Engineer: How does a small protein satisfy the backbone hydrogen-bonding groups of exposed strands while covering the hydrophobic side chains around them? That is the problem at this site on a bacterial amidase, and the starting point is a 65-residue minibinder.

Target: MGKERSGSEFKDFATPLPNEPVFQKNVNSAFIRTNLEAYLREHNYETAVIIGLTTDYCVSTSARMAGNLSFSTYVVSDATATFGRISYDGNYHHAEDIHQLALVSLHEMFATVLTTNKLIDLL

Starting binder: MKKSKLLEEMLKVLEEEGPIIWMPIVKLKKDVILLFELASKGKEYSKKEIEKVVEKTEEIIKKLQ

Co-folded model of the target and the binder:
């Protein structure tokens, strides 16, 4: 079962909004062995906006699962990021290339990818 | 506004190592939640990219709450 709150740590992450939980996970998906889905359903959240790190790991995995769980899902292209790395092919792959391909693979299949400005205009 | 405290806490989480990944959530609208994915695990992010993520996060919260 996922953790919703533990003392002062949650208060720090709930600023600017008090009483909002911080979930903990040990895998890339936000929905595996956490209470996140139950929390979202209980509180009637139908739309999830996903930001953070990394576009191709946790962001991608959680967006895909949120889409599969029928949440209306947005991924914010300029509020996500990843890192460059040498990959299985022995080549260095730049962070921006990995980032864009991750977003391409999410868009219109699992989530709607948009910029911060477009998100603000939409909602 | 408490953006300096939010930035400070997010930077602390990004510097932590280990199996636990912190995932703050923020209510944006009655039916809309913001999910922060903060799993960095010692990866080499540019400081500029991290600062942009934080800046955009603060902008989203400010404009949509």
């Amino acid at each position: 079962m996922g953790k919703e709150r533990s003392g002062s740590e949650f208060k720090d992450f709930a600023t600017p909004l008090p009483n909002e939980p911080v979930f903990q996970k040990n895998v890339n998906s936000a929905f595996i062995r956490t209470n996140l889905e139950a929390y979202l359903r209980e509180h009637n959240y139908e739309t999830a906006v996903i930001i953070g790190l990394t576009t191709d790991y946790c962001v991608s995995t959680s967006a895909r699962m949120a889409g599969n769980l029928s949440f209306s899902t947005y991924v914010v292209s300029d509020a996500t990021a990843t890192f460059g790395r040498i990959s299985y092919d022995g080549n260095y792959h730049h962070a921006e290339d990995i980032h864009q391909l991750a977003l391409v693979s999410l868009h219109e299949m699992f989530a709607t990818v948009l910029t911060t400005n477009k998100l603000i205009d939409l909602l | 506004m408490k953006k300096s405290k939010l930035l400070e806490e997010m930077l602390k989480v990004l510097e932590e190592e280990g199996p636990i990944i912190w995932m703050p959530i923020v209510k944006l609208k009655k039916d809309v939640i913001l999910l922060f994915e903060l799993a960095s695990k010692g990866k080499e992010y540019s400081k500029k990219e991290i600062e942009k993520v934080v800046e955009k996060t603060e902008e989203i919260i400010k404009k949509l709450q």

Analyst: All structures and binding changes here are computed predictions, not measurements. The binder's first strand pairs with target P21, F23 and K25, its second with target T47, V49, I51 and L53, and its third helix lies against target A79, T116 and I120. Each trial is compared with the parent sequence, the best design so far, and only substitutions from a trial with a predicted gain carry forward.

Engineer: What do L35G, E49S and E59W do?

Analyst: Predicted binding is about the same. Glycine in the second strand gives up leucine's contacts with target L36 and I50 but keeps the backbone hydrogen bonds. Binder M23 now reaches target L36, perhaps compensating.

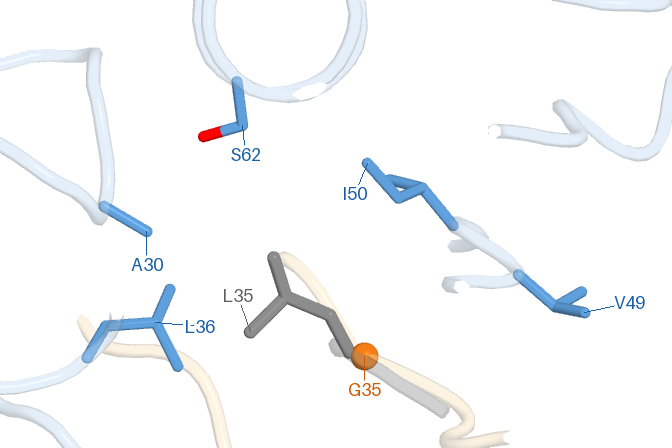
L35G near target L36 and I50, with the old side chain gray, the new orange and the target blue. Here and below, any dashes link polar atoms that lie close in one sampled model; the text goes by what most predictions agree on, which may be fewer bonds.

Engineer: And D31R, L35Y and L64M?

Analyst: They bring a large predicted loss. The binder has no reliable placement, so its new contacts are unknown. Tyrosine may crowd the space beside target L36 and I50, but its effect is not isolated.

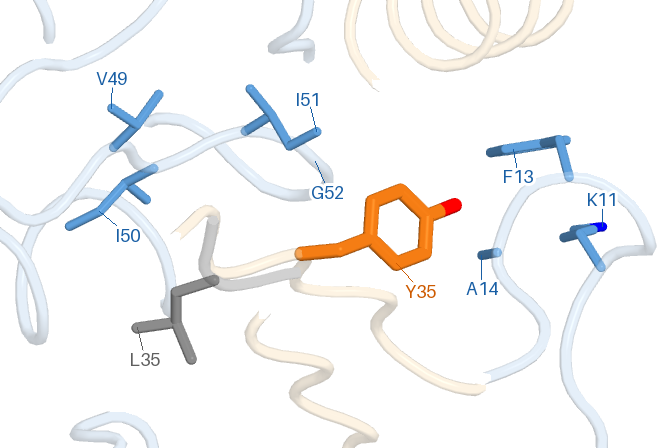
L35Y with target V49, I50 and I51.

Engineer: What about I50F, E59N and I60T in the third helix?

Analyst: These are predicted to impair binding severely, leaving no dependable pose. Binder I60 originally sits against target V76, T116 and L119. A smaller, polar threonine may suit that largely hydrophobic patch poorly, though the other substitutions could contribute.

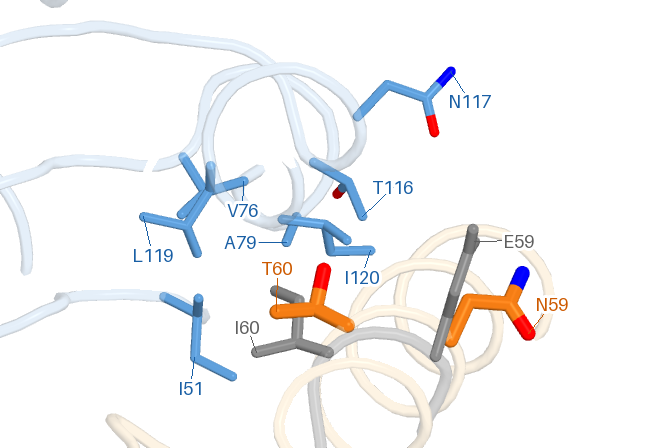
I60T and E59N, overlaid on the parent pose, near target V76, T116 and L119.

Engineer: How do L35V, E37R and A39I fare?

Analyst: There is little predicted change. Arginine forfeits the salt bridge to target K25 but hydrogen-bonds to target N28 and S62, while binder I39 bonds to the backbone of target L53. The pose shifts and some first-strand pairing disappears, so the effects may cancel.

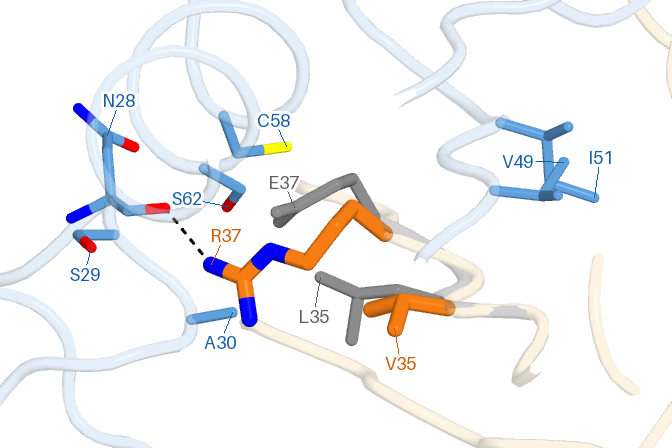
E37R and L35V with target N28, C58 and S62.

Engineer: And E9Y, K30R and K63V?

Analyst: Predicted binding holds level. Tyrosine in the first helix meets target F10 and F13, and valine keeps lysine's contact with target I120. The added aromatic contact brings no evident benefit.

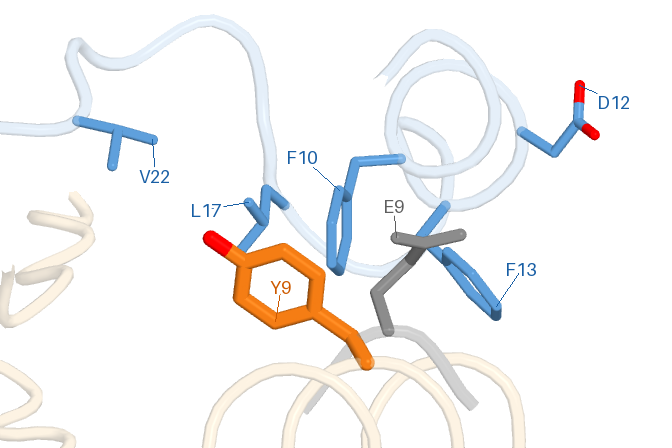
E9Y beside target F10 and F13.

Engineer: What does K52W do alone?

Analyst: It causes a large predicted loss. Lysine in the third helix touches target D78, whereas tryptophan spreads across D78 to A81. Binder V53 loses target A79 and T80, suggesting that the bulky ring displaces its neighbor.

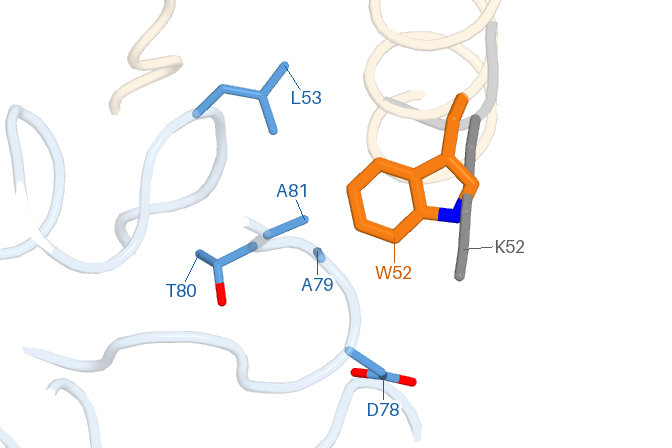
K52W near target D78 to A81, with the old binder overlaid on the new pose.

Engineer: And I21N in the first strand?

Analyst: It gives a predicted gain and enters the parent sequence. Asparagine keeps the same contact and backbone bond with target K25, so the local contacts do not explain it. Binder M23, P24 and F36 newly meet target L36, F10 and G52, respectively, which may reflect better seating.

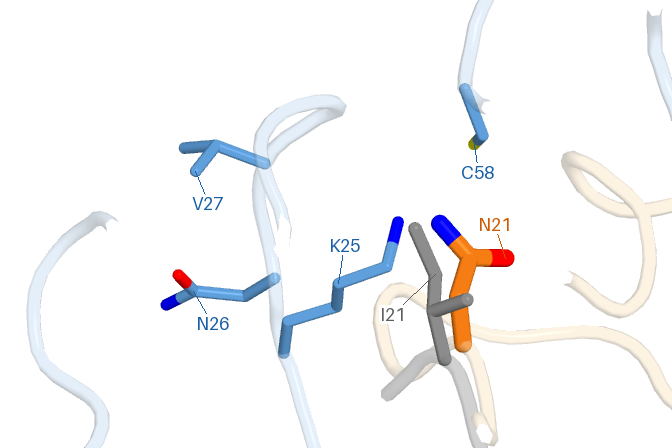
I21N beside target K25 and N26.

Engineer: What follows from E9L, L35N and L64Y?

Analyst: Predicted binding falls sharply. Asparagine loses target L36 and I50, while tyrosine at the third helix's end loses target L119 and I120. Glycine is tolerated at binder position 35, so burying a polar group or disturbing the helix contacts seems likelier than simply missing that leucine.

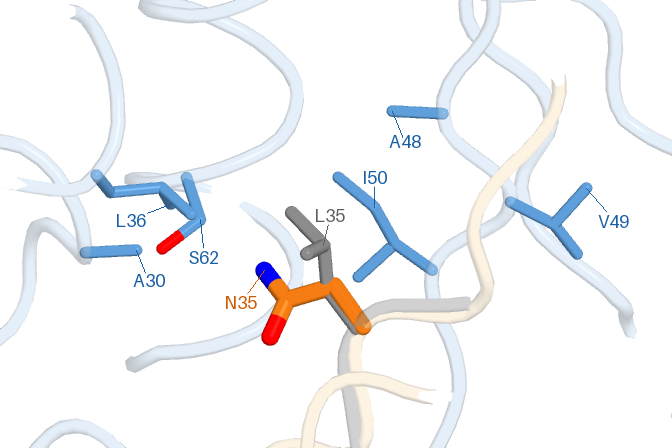
L35N near target L36 and I50.

Engineer: And E9Y, M23V and K63F?

Analyst: The prediction is essentially unchanged. Valine in the first strand keeps its backbone bond, trading side-chain contact with target F23 and L36 for K25. Tyrosine again reaches target F10 and F13, and phenylalanine retains target I120.

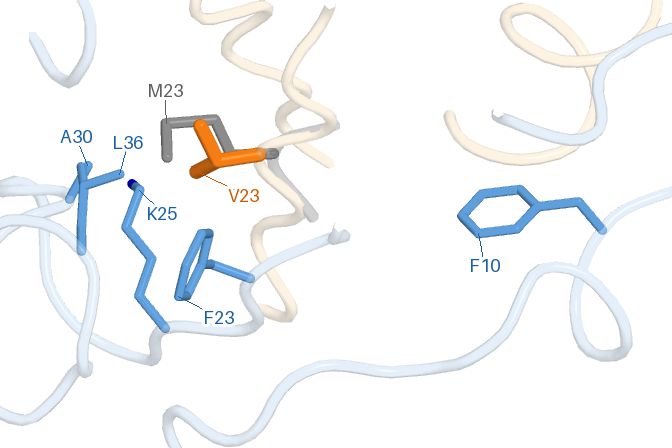
M23V with target F23, K25 and A30.

Engineer: What about F36L, E49D and K63L?

Analyst: They are neutral in the prediction. Leucine at binder position 36 still covers target I51 and exchanges target G52 for F13, so an aromatic ring appears unnecessary there.

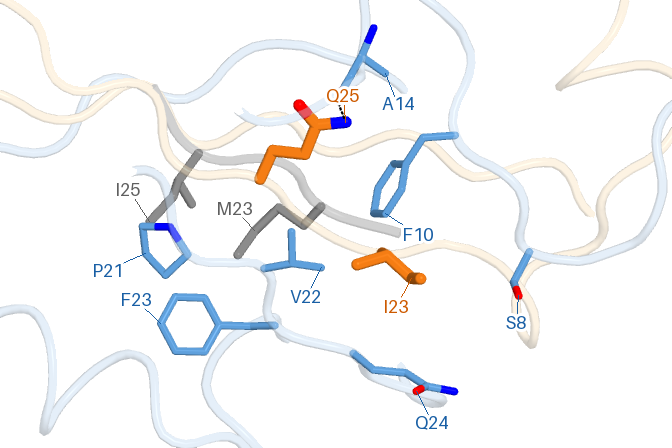
M23I and I25Q, from the next trial, with target P21 and F23.



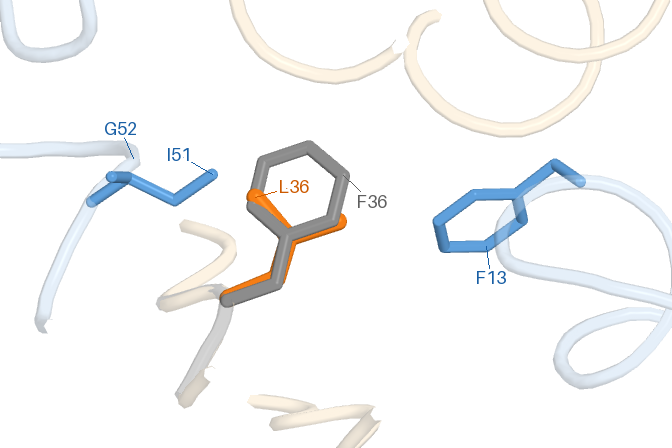
F36L near target F13, I51 and G52.

Engineer: What do M23I, I25Q and K29M do to that same parent sequence?

Analyst: A large predicted loss results, without a trustworthy pose. Binder I25 lies against target P21, F23 and Y39, where polar glutamine may fit badly, although all these first-strand substitutions arrive together.

Engineer: And M23V, D31S and E37A?

Analyst: They are predicted to impair binding. Serine removes a like charge near target E46, but alanine sacrifices the salt bridge to target K25 and the hydrogen bond to target S62. Unlike arginine earlier, it offers no polar replacement, a plausible cause.

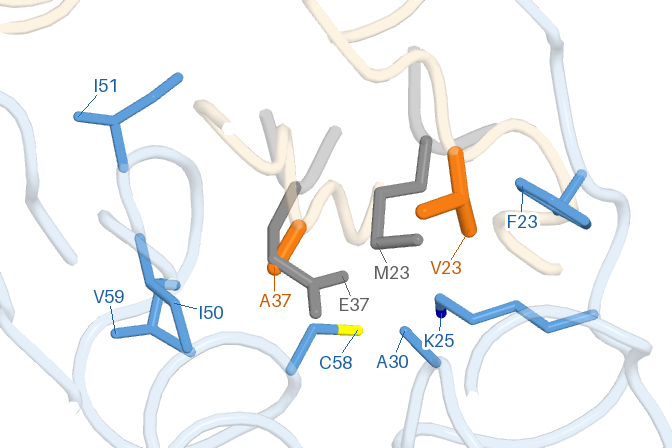
E37A and M23V with target F23, K25 and C58.

Engineer: How about W22P, M23V and Y45V?

Analyst: This set is predicted to improve binding and is carried forward. Proline keeps only target F10 from tryptophan's broader footprint, and loop residue V45 trades target T54 for A81. Binder P24 and L38 gain target F13. Proline may preorganize the strand, but no substitution can be credited alone.

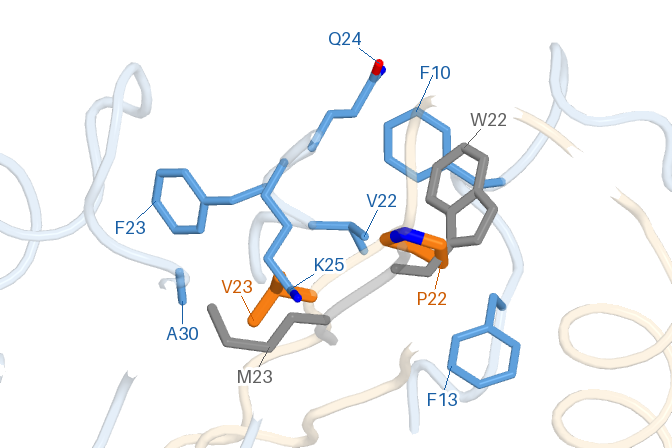
M23V and W22P near target F10, F13 and F23.

Engineer: What does L34I do?

Analyst: It makes no appreciable predicted difference. Isoleucine in the second strand keeps target I51 and adds V49, which binder L28 loses, so contact seems merely redistributed.

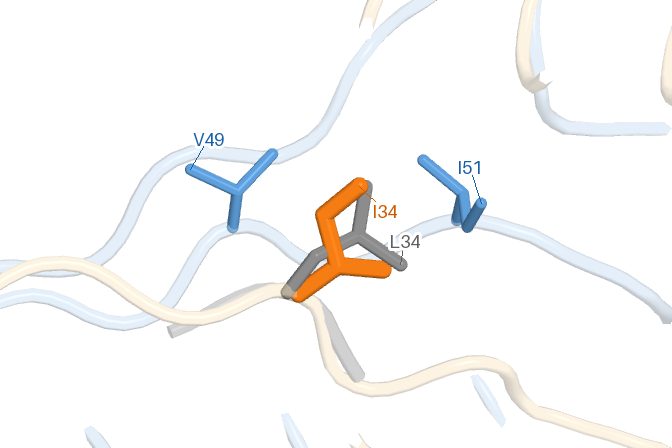
L34I beside target V49 and I51.

Engineer: And I20N, L34W and V53L?

Analyst: The predicted loss is large, and the binder cannot be placed reliably. Larger side chains might crowd target I51 from the strand or target A79 and T80 from the helix, but that is inference from the old contacts.

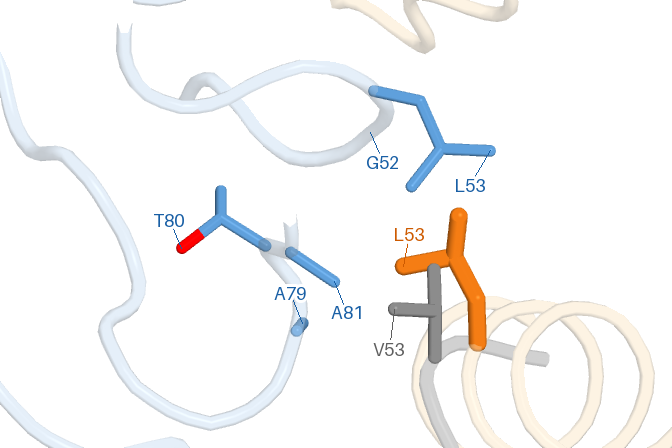
V53L with target A79 and T80.

Engineer: What about E16S, I33K and E37F?

Analyst: Together they give a predicted loss. Lysine forms a salt bridge with target E20 but brings charge beside hydrophobic target L40. Phenylalanine loses the polar bonds to target K25 and S62, and serine loses target R5. The new bonds may not repay those costs.

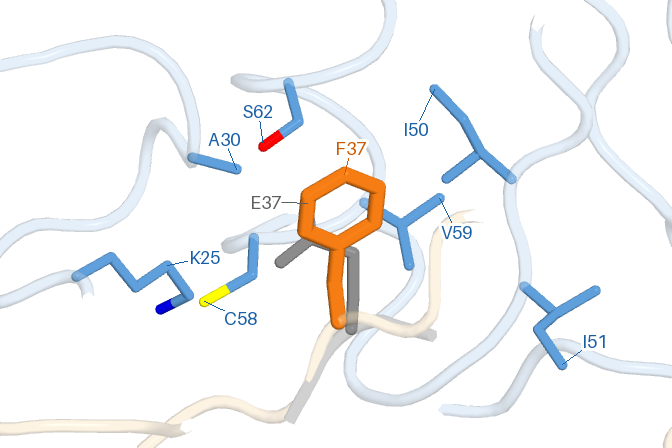
E37F near target K25, C58 and S62.

Engineer: And N21E, P22F and V32P?

Analyst: They are predicted to impair binding greatly, despite a new salt bridge to target K25 and phenylalanine reaching target V22 and Q24. Binder D31 loses its backbone bond to target E46, suggesting that the adjacent proline distorts the start of the second strand.

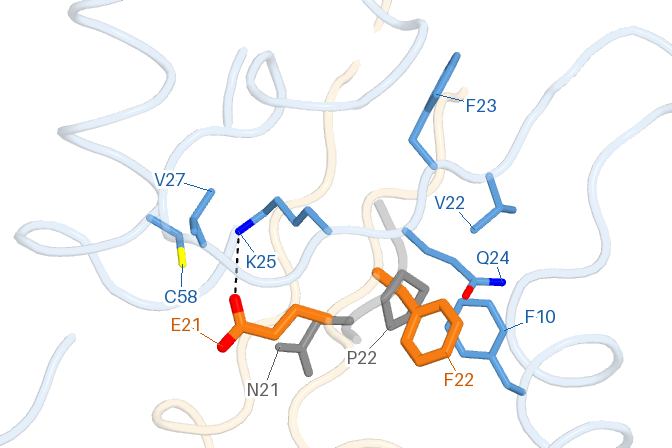
P22F and N21E with target F10, V22 and K25.

Engineer: What do I25L, F36L and A39P do?

Analyst: They yield a predicted gain and join the parent sequence. Binder L25 adds target L36 and a backbone bond to target P21, while binder L36 keeps target I51. Proline replaces alanine's backbone bond to target L53 with nonpolar contact. A better first-strand fit is plausible but not isolated.

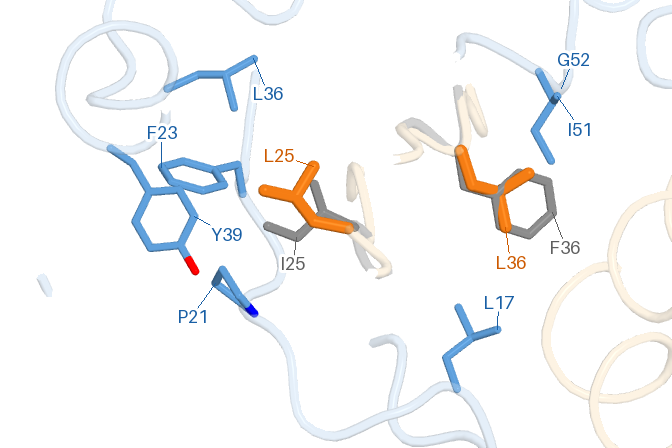
I25L and F36L with target P21, L36, Y39 and I51.

Engineer: Which design is best overall?

Analyst: It combines I21N, W22P, M23V, I25L, F36L, A39P and Y45V, for a large predicted gain over the start: MKKSKLLEEMLKVLEEEGPINPVPLVKLKKDVILLLELPSKGKEVSKKEIEKVVEKTEEIIKKLQ

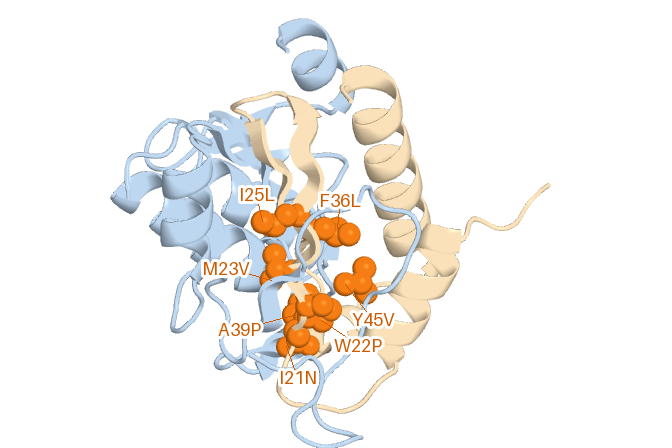
The final complex, target pale blue and binder pale orange, with substituted side chains as orange spheres.

Engineer: What does this target want from a binder?

Analyst: The predictions favor backbone pairing through binder positions 21, 23 and 25, and through 31, 33, 35 and 37. They favor aliphatic side chains at 25 against target F23 and Y39, at 33 against target L40, and at 60 and 64 around target L119. Binder position 37 seems to need a polar group that reaches target S62, while asparagine suits 21, and 63 tolerates varied side chains.

They disfavor tryptophan at binder position 52. Less certainly, because the substitutions come in groups, they disfavor polar residues at 25, 33, 35 and 60, and added bulk at 34, 35 or 53. Proline is accommodated at 22 and 39 but looks risky at 32, where the second strand begins its pairing.